# Fitting a minibinder to a helix on a NIPSNAP protein

An exposed helix that mixes acidic, small polar and hydrophobic side chains sets a binder an awkward chemical problem: it has to cover the greasy parts without stranding the neighboring charges away from water. The target here, a NIPSNAP domain-containing protein from Pseudomonadota, presents such a helix and the loop that follows it to an 80-residue helical minibinder.

Target sequence: MILDERTYSIEPAHVGTYLDLYVDEGMAIQVSHLGTLVGWFTQDIGAVNDVVHIWQYDDLADRQRRRAAMEADPAWQAFRAKAAPLVQAMRSRILKPTWFSPLGGTGLRP

Starting binder: MNADTDALRAFLERYPGALTRLEYRGFRSLLKTLIKEKGDPEKSEAVSRQFAVILRRVAEDSGDPEARRVARRIIREGMQ

All structures and effects on binding are computed rather than measured.

At the outset, the binder's helix 2 lies along the target's Val23, Asp24, Met27 and Ala28, while helix 3 meets the target's Val31, Ser32, Gly35 and Arg66. Each mutant is made from, and compared with, the best design so far, the incumbent. Its substitutions carry forward only if it takes that place.

## The contact helices and the N-terminus

L22W enlarges a helix 2 leucine that rests against the target's Val23. Predicted binding is about the same, and Leu22 stays. The tryptophan lies against the target's Asp20 instead, while the binder's Arg25 loses its packing against Asp24, so the gains and losses may cancel.

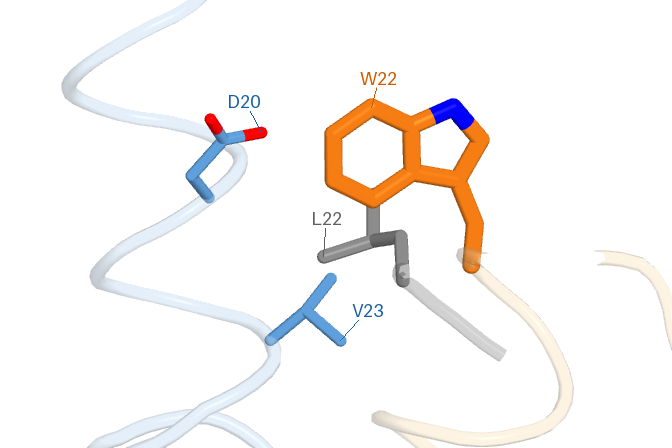
L22W beside the target's Asp20 and Val23, with the old side chain gray, the new one orange and target residues blue. Only one of the repeated predictions is pictured each time, with dashes for its possible hydrogen bonds; the text counts only contacts that most of the models share.

P16G+T33I replaces a helix 1 proline that has no lasting target contact and a helix 2 threonine that sits on the target's Ala28. This mutant is predicted to bind better and becomes the incumbent. The new glycine stays out of contact, and Ile33 still covers Ala28. Trading a hydroxyl for hydrocarbon plausibly suits the alanine's methyl group, but the two substitutions cannot be credited separately.

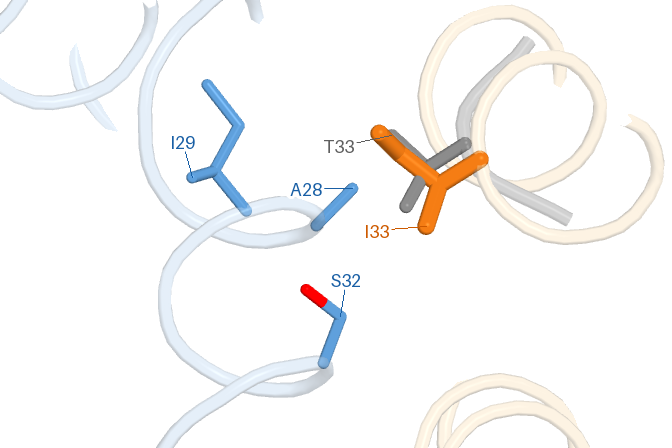
T33I with the target's Ala28, Ile29 and Ser32.

K43Q+V47S alters two helix 3 residues that both lean on the target's Ser32. The pair is predicted to bind far worse, and the binder can no longer be placed reliably on the target. Less hydrocarbon around Ser32, the lost charge or a less stable helix could each contribute.

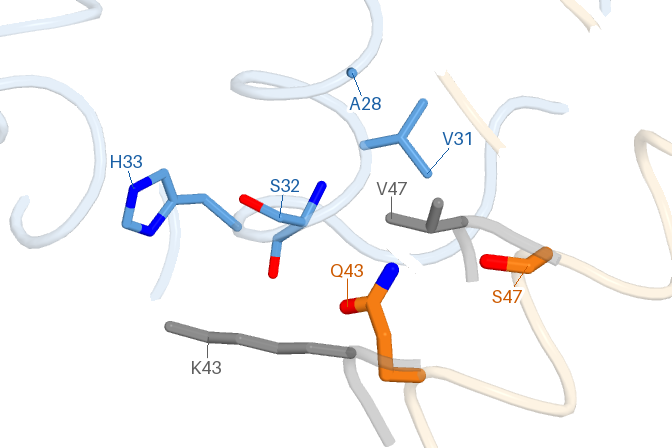
K43Q+V47S with the target's Ala28, Val31, Ser32 and His33.

N2F changes an asparagine in the binder's N-terminal loop that makes no persistent contact with the target. The mutant is predicted to bind worse. Phe2 finds no partner either, so the contacts do not explain the loss.

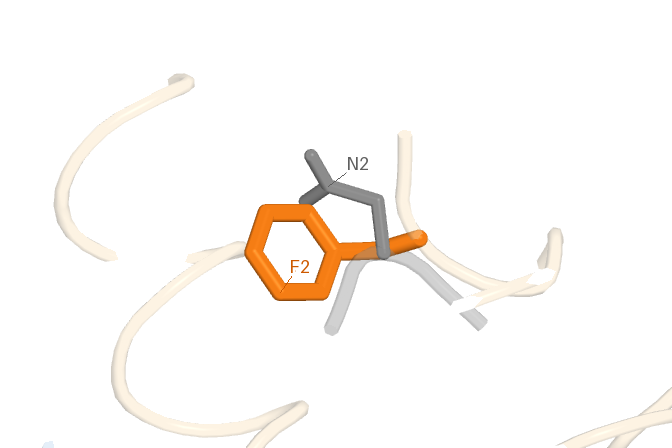
N2F, with no target residue near enough to draw.

## Along helix 2, and out to helix 4

R25K exchanges one cation for another, where the binder's Arg25 lies against the target's Asp24 and forms a salt bridge with it. The lysine version is predicted to bind better and takes over as incumbent. Lys25 keeps the packing but not the salt bridge, so the gain is not obvious from the contacts. Perhaps its slimmer tip fits more easily while keeping positive charge near the acid.

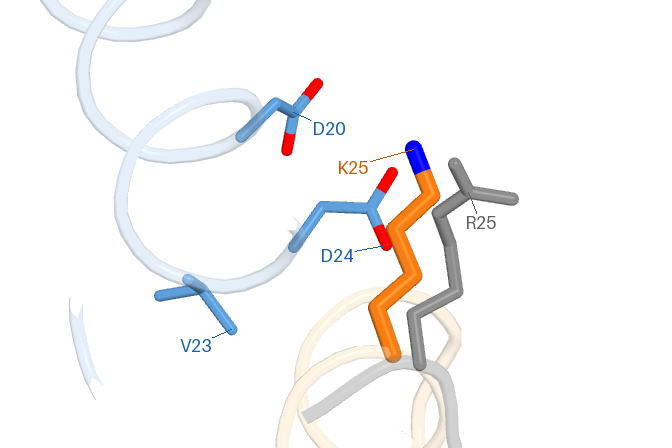
R25K with the target's Asp20, Val23 and Asp24.

G26L adds a side chain where the binder's Gly26 only grazes the target's Val23 and Met27. Predicted binding is far worse. Leu26 does contact both residues, and Lys25 gains a salt bridge to Asp24. However, the binder's Ser29 loses its hydrogen bond to the Asp24 backbone, Leu30 leaves Met27, and Ala46 leaves Val31. The leucine probably acts as a wedge where glycine lets the helices approach closely.

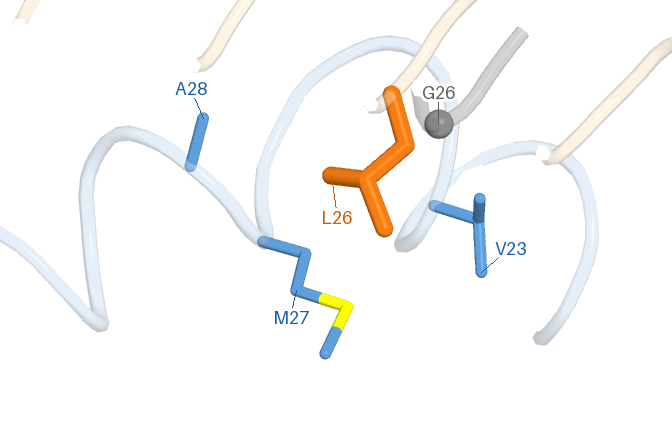
G26L with the target's Val23, Met27 and Ala28.

L22W returns on the present incumbent, whose Leu22 touches the target's Asp20 as well as Val23. Here it is predicted to bind worse. Trp22 gives up both neighbors for the target's Leu19. The same substitution may cost more now because the leucine it replaces is better seated.

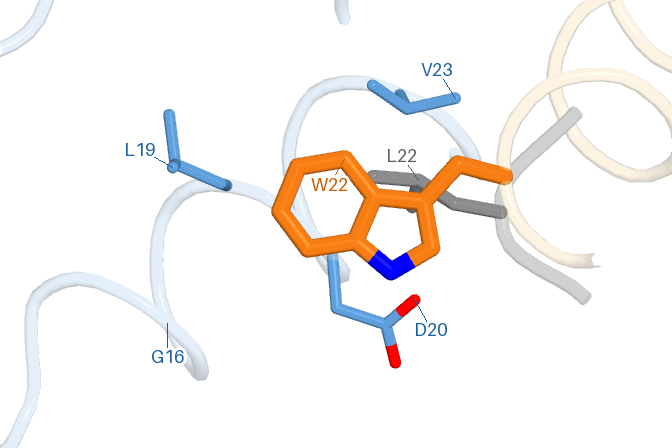
L22W with the target's Gly16, Leu19, Asp20 and Val23.

I33S puts a small polar residue in place of the isoleucine covering the target's Ala28. The mutant is predicted to bind worse. Ser33 merely brushes the target's Ala28 and Ser32, which suggests that this position needs enough hydrocarbon to bridge the gap.

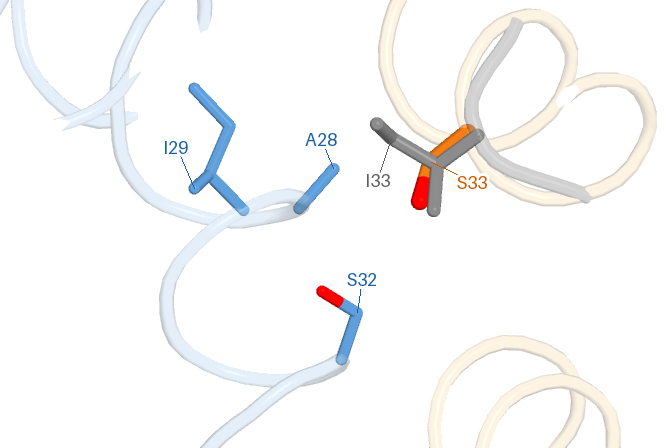
I33S with the target's Ala28, Ile29 and Ser32.

P65E replaces a helix 4 proline that lies outside the interface. Predicted binding is essentially unchanged, and the proline is retained. Glu65 does not engage the target either, consistent with a position that matters little to recognition.

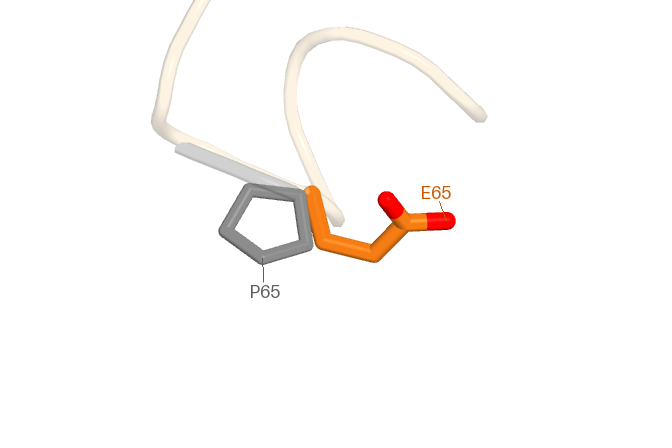
P65E, with no target residue close enough to show.

I33Y sets an aromatic ring where the binder's Ile33 meets the target's Ala28. It is predicted to bind far worse. Tyr33 still touches Ala28 and also reaches the target's Ile29, but its bulk may be hard to accommodate. Taken with serine, this points to a preference for a medium-sized aliphatic side chain.

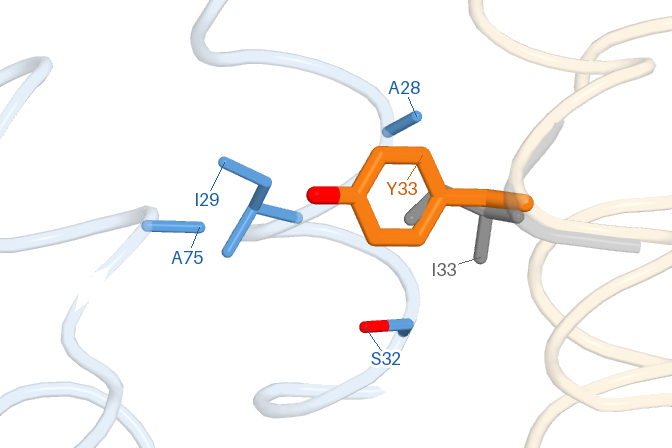
I33Y with the target's Ala28, Ile29, Ser32 and Ala75.

## Around the target's Asp24 and across helix 3

K25R+A46W restores arginine opposite the target's Asp24 and enlarges a helix 3 alanine tucked against the target's Val31 and Gly35. The mutant is predicted to bind far worse, with no dependable bound arrangement. Arginine is compatible with docking in the earlier designs, so crowding by tryptophan is a reasonable suspicion, though it is not tested alone.

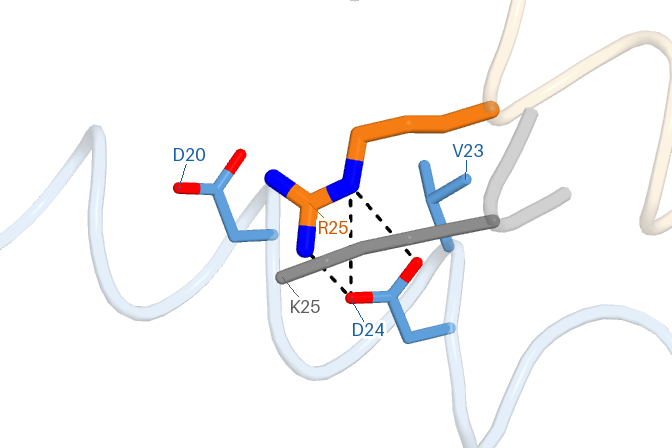
K25R with the target's Asp20, Val23 and Asp24.

K25L+Q50W makes two polar binder residues hydrophobic: the lysine on the target's Asp24 and the glutamine on its Val31. Predicted binding is far worse, and the binder's position becomes uncertain. Leucine offers the acid no countercharge and tryptophan may overfill the space by Val31, so either or both could be responsible.

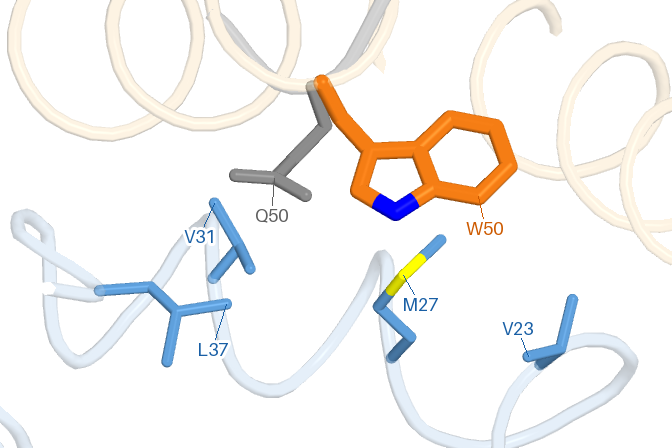
Q50W, laid onto the earlier design's pose, with the target's Val23, Met27, Val31 and Leu37.

K25H+E42K changes the same lysine along with the binder's Glu42, which forms a salt bridge with the target's Arg66. This pair is also predicted to bind far worse and yields no trustworthy complex. A lysine facing Arg66 should be repelled, but its effect is entangled with that of the histidine.

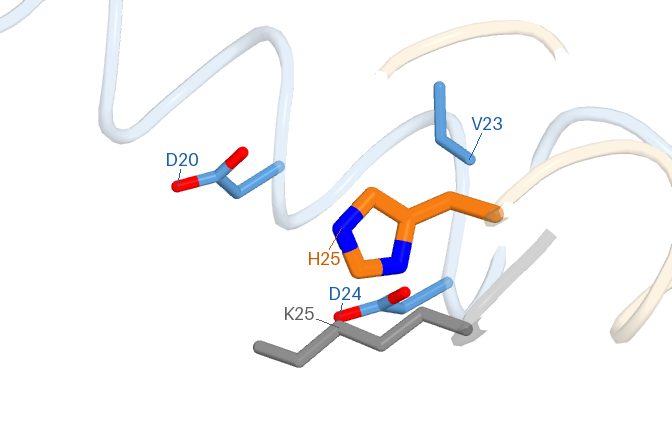
K25H, from the double mutant, with the target's Asp20, Val23 and Asp24.

K25H alone replaces the lysine beside the target's Asp24 and leaves Glu42 intact. It is predicted to bind far worse, so the preceding loss need not come from the charge reversal. His25 stays against Asp24 and even hydrogen-bonds to it. Histidine is mostly neutral, however, and that bond may be poor compensation for a positive charge.

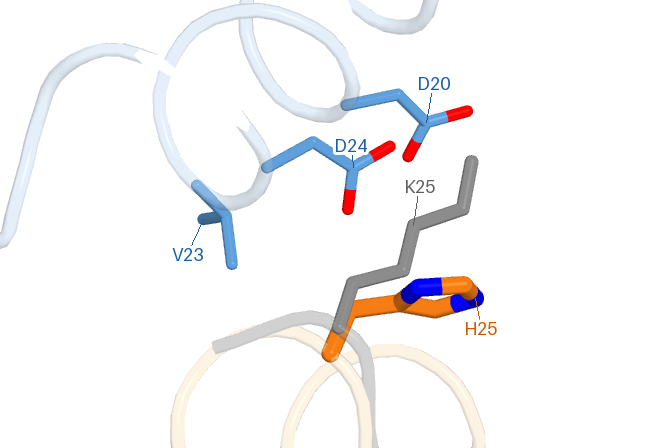
K25H alone with the target's Asp20, Val23 and Asp24.

K25N offers the target's Asp24 a short, neutral amide in place of the lysine resting on it. Again the mutant is predicted to bind far worse. Asn25, like histidine, touches the aspartate and hydrogen-bonds to it. The series suggests that a long, positively charged side chain matters more here than a direct hydrogen bond.

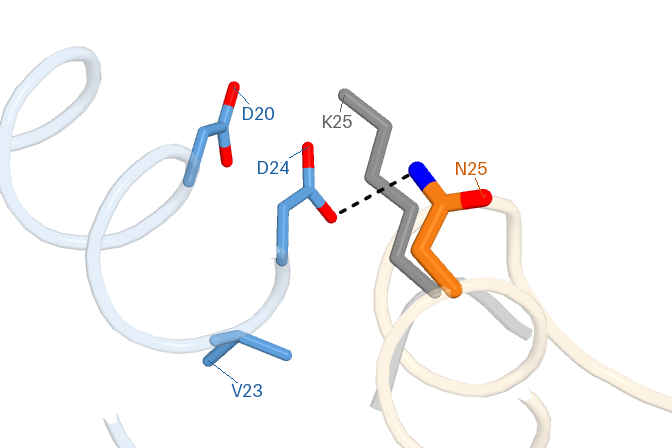
K25N with the target's Asp20, Val23 and Asp24.

S29Q lengthens the binder serine that hydrogen-bonds to the backbone of the target's Asp24. Binding is predicted to be far worse. Gln29 loses that bond and lies against the target's Ala28. A backbone partner has little freedom to move, so the short reach of serine is probably what makes the geometry work.

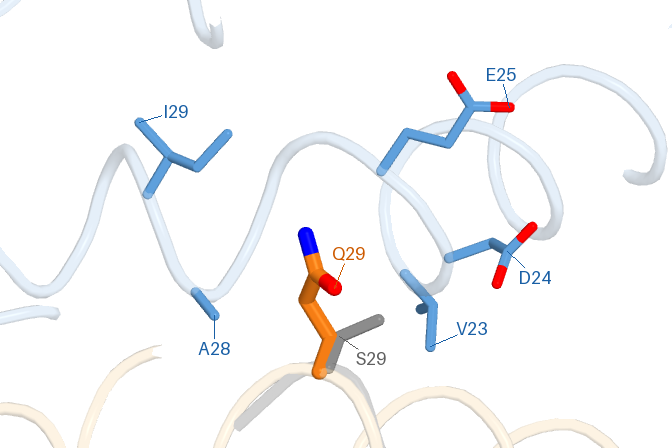
S29Q with the target's Val23, Asp24, Glu25, Ala28 and Ile29.

G26F+E42Q puts a ring on the glycine that skims the target's Val23 and Met27, and neutralizes the glutamate paired with its Arg66. The mutant is predicted to bind far worse and has no well-defined placement. Crowding at position 26 would agree with the leucine result, although removing the charge may also contribute.

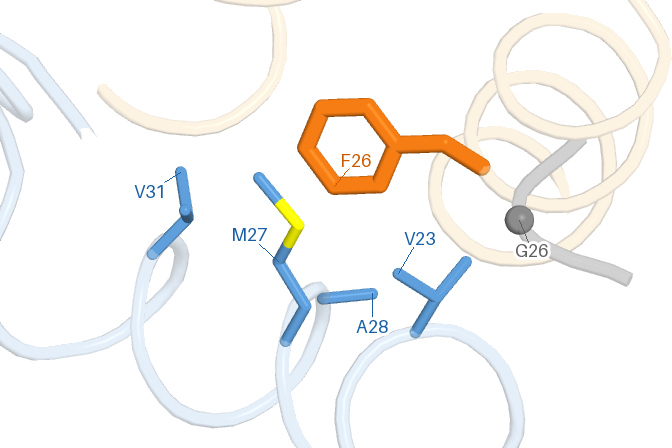
G26F with the target's Val23, Met27, Ala28 and Val31.

## The rim by the target's Asp20 and the binder's N-terminal loop

L22R introduces a cation where the binder's leucine touches the target's Asp20 and Val23. It is predicted to bind about as well as the incumbent, which stays. Arg22 forms a salt bridge with Asp20, lies along the target's Leu19 and Val23, and hydrogen-bonds to the backbone of the target's Gly16. The binder's Gln50 also picks up Met27. The cost of ordering and desolvating an arginine may offset these additions.

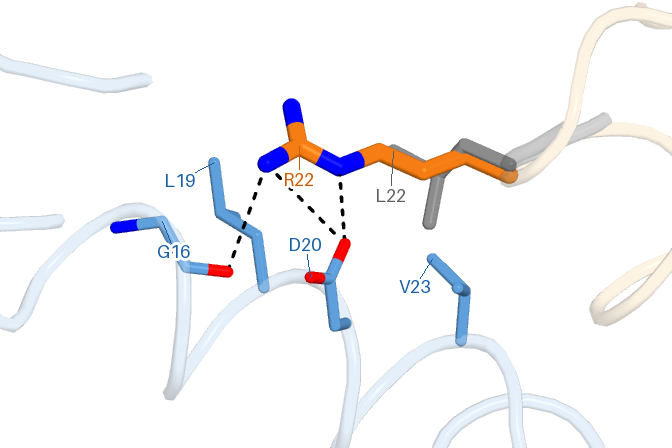
L22R with the target's Gly16, Leu19, Asp20 and Val23.

A3L enlarges an alanine in the binder's N-terminal loop that has no regular target partner. The mutant is predicted to bind better and becomes the incumbent. Leu3 likewise makes no lasting contact, but on helix 3 Gln50 gains the target's Met27 and Ala46 loses Val31. A subtle reseating is possible, though the contacts give no clear explanation.

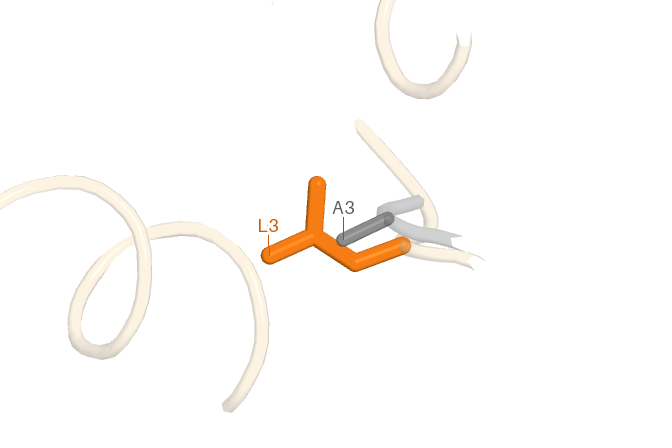
A3L, with no target residue within drawing distance.

## The interface as a whole

The best design carries A3L+P16G+R25K+T33I. It is predicted to bind far better than the starting binder, and its confidently modelled interface also includes a salt bridge from the binder's Arg21 to the target's Asp20.

Final binder: MNLDTDALRAFLERYGGALTRLEYKGFRSLLKILIKEKGDPEKSEAVSRQFAVILRRVAEDSGDPEARRVARRIIREGMQ

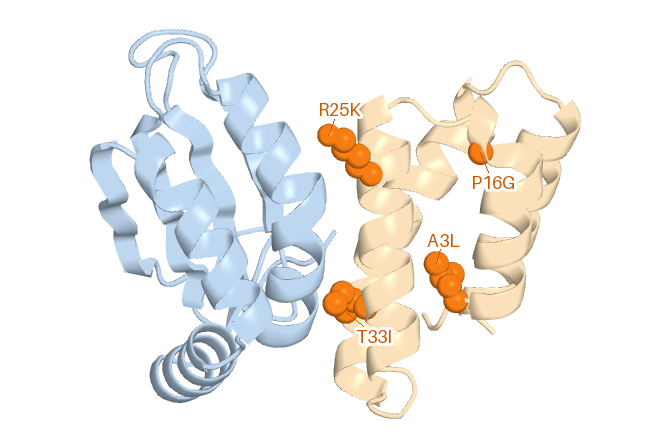
The whole final complex, with the target pale blue, the binder pale orange and side chains that differ from the start as orange spheres.

On helix 2, the predictions favor a close fit with positive charge facing the target's acids. That means a long cation at position 25, preferably lysine, with glycine at 26 leaving room and serine at 29 reaching the backbone of the target's Asp24. Leu30 and a medium aliphatic residue at 33 cover the target's Met27 and Ala28. Position 22 is more tolerant, accepting leucine or arginine, while tryptophan is neutral at best.

On helix 3, the favored design keeps Glu42 opposite the target's Arg66, Lys43 and Val47 around Ser32, Ala46 and Arg49 at Gly35, and Gln50 over Met27 and Val31. The individual requirements are less certain here, because this helix is altered only in double mutants.

The predictions argue against bulk at binder positions 26 and 29, neutral residues at 25, and either serine or tyrosine at 33. More tentatively, they also disfavor tryptophan at 46 or 50. On this surface, an added contact is not expected to pay for a lost charge or a disturbed fit between the helices.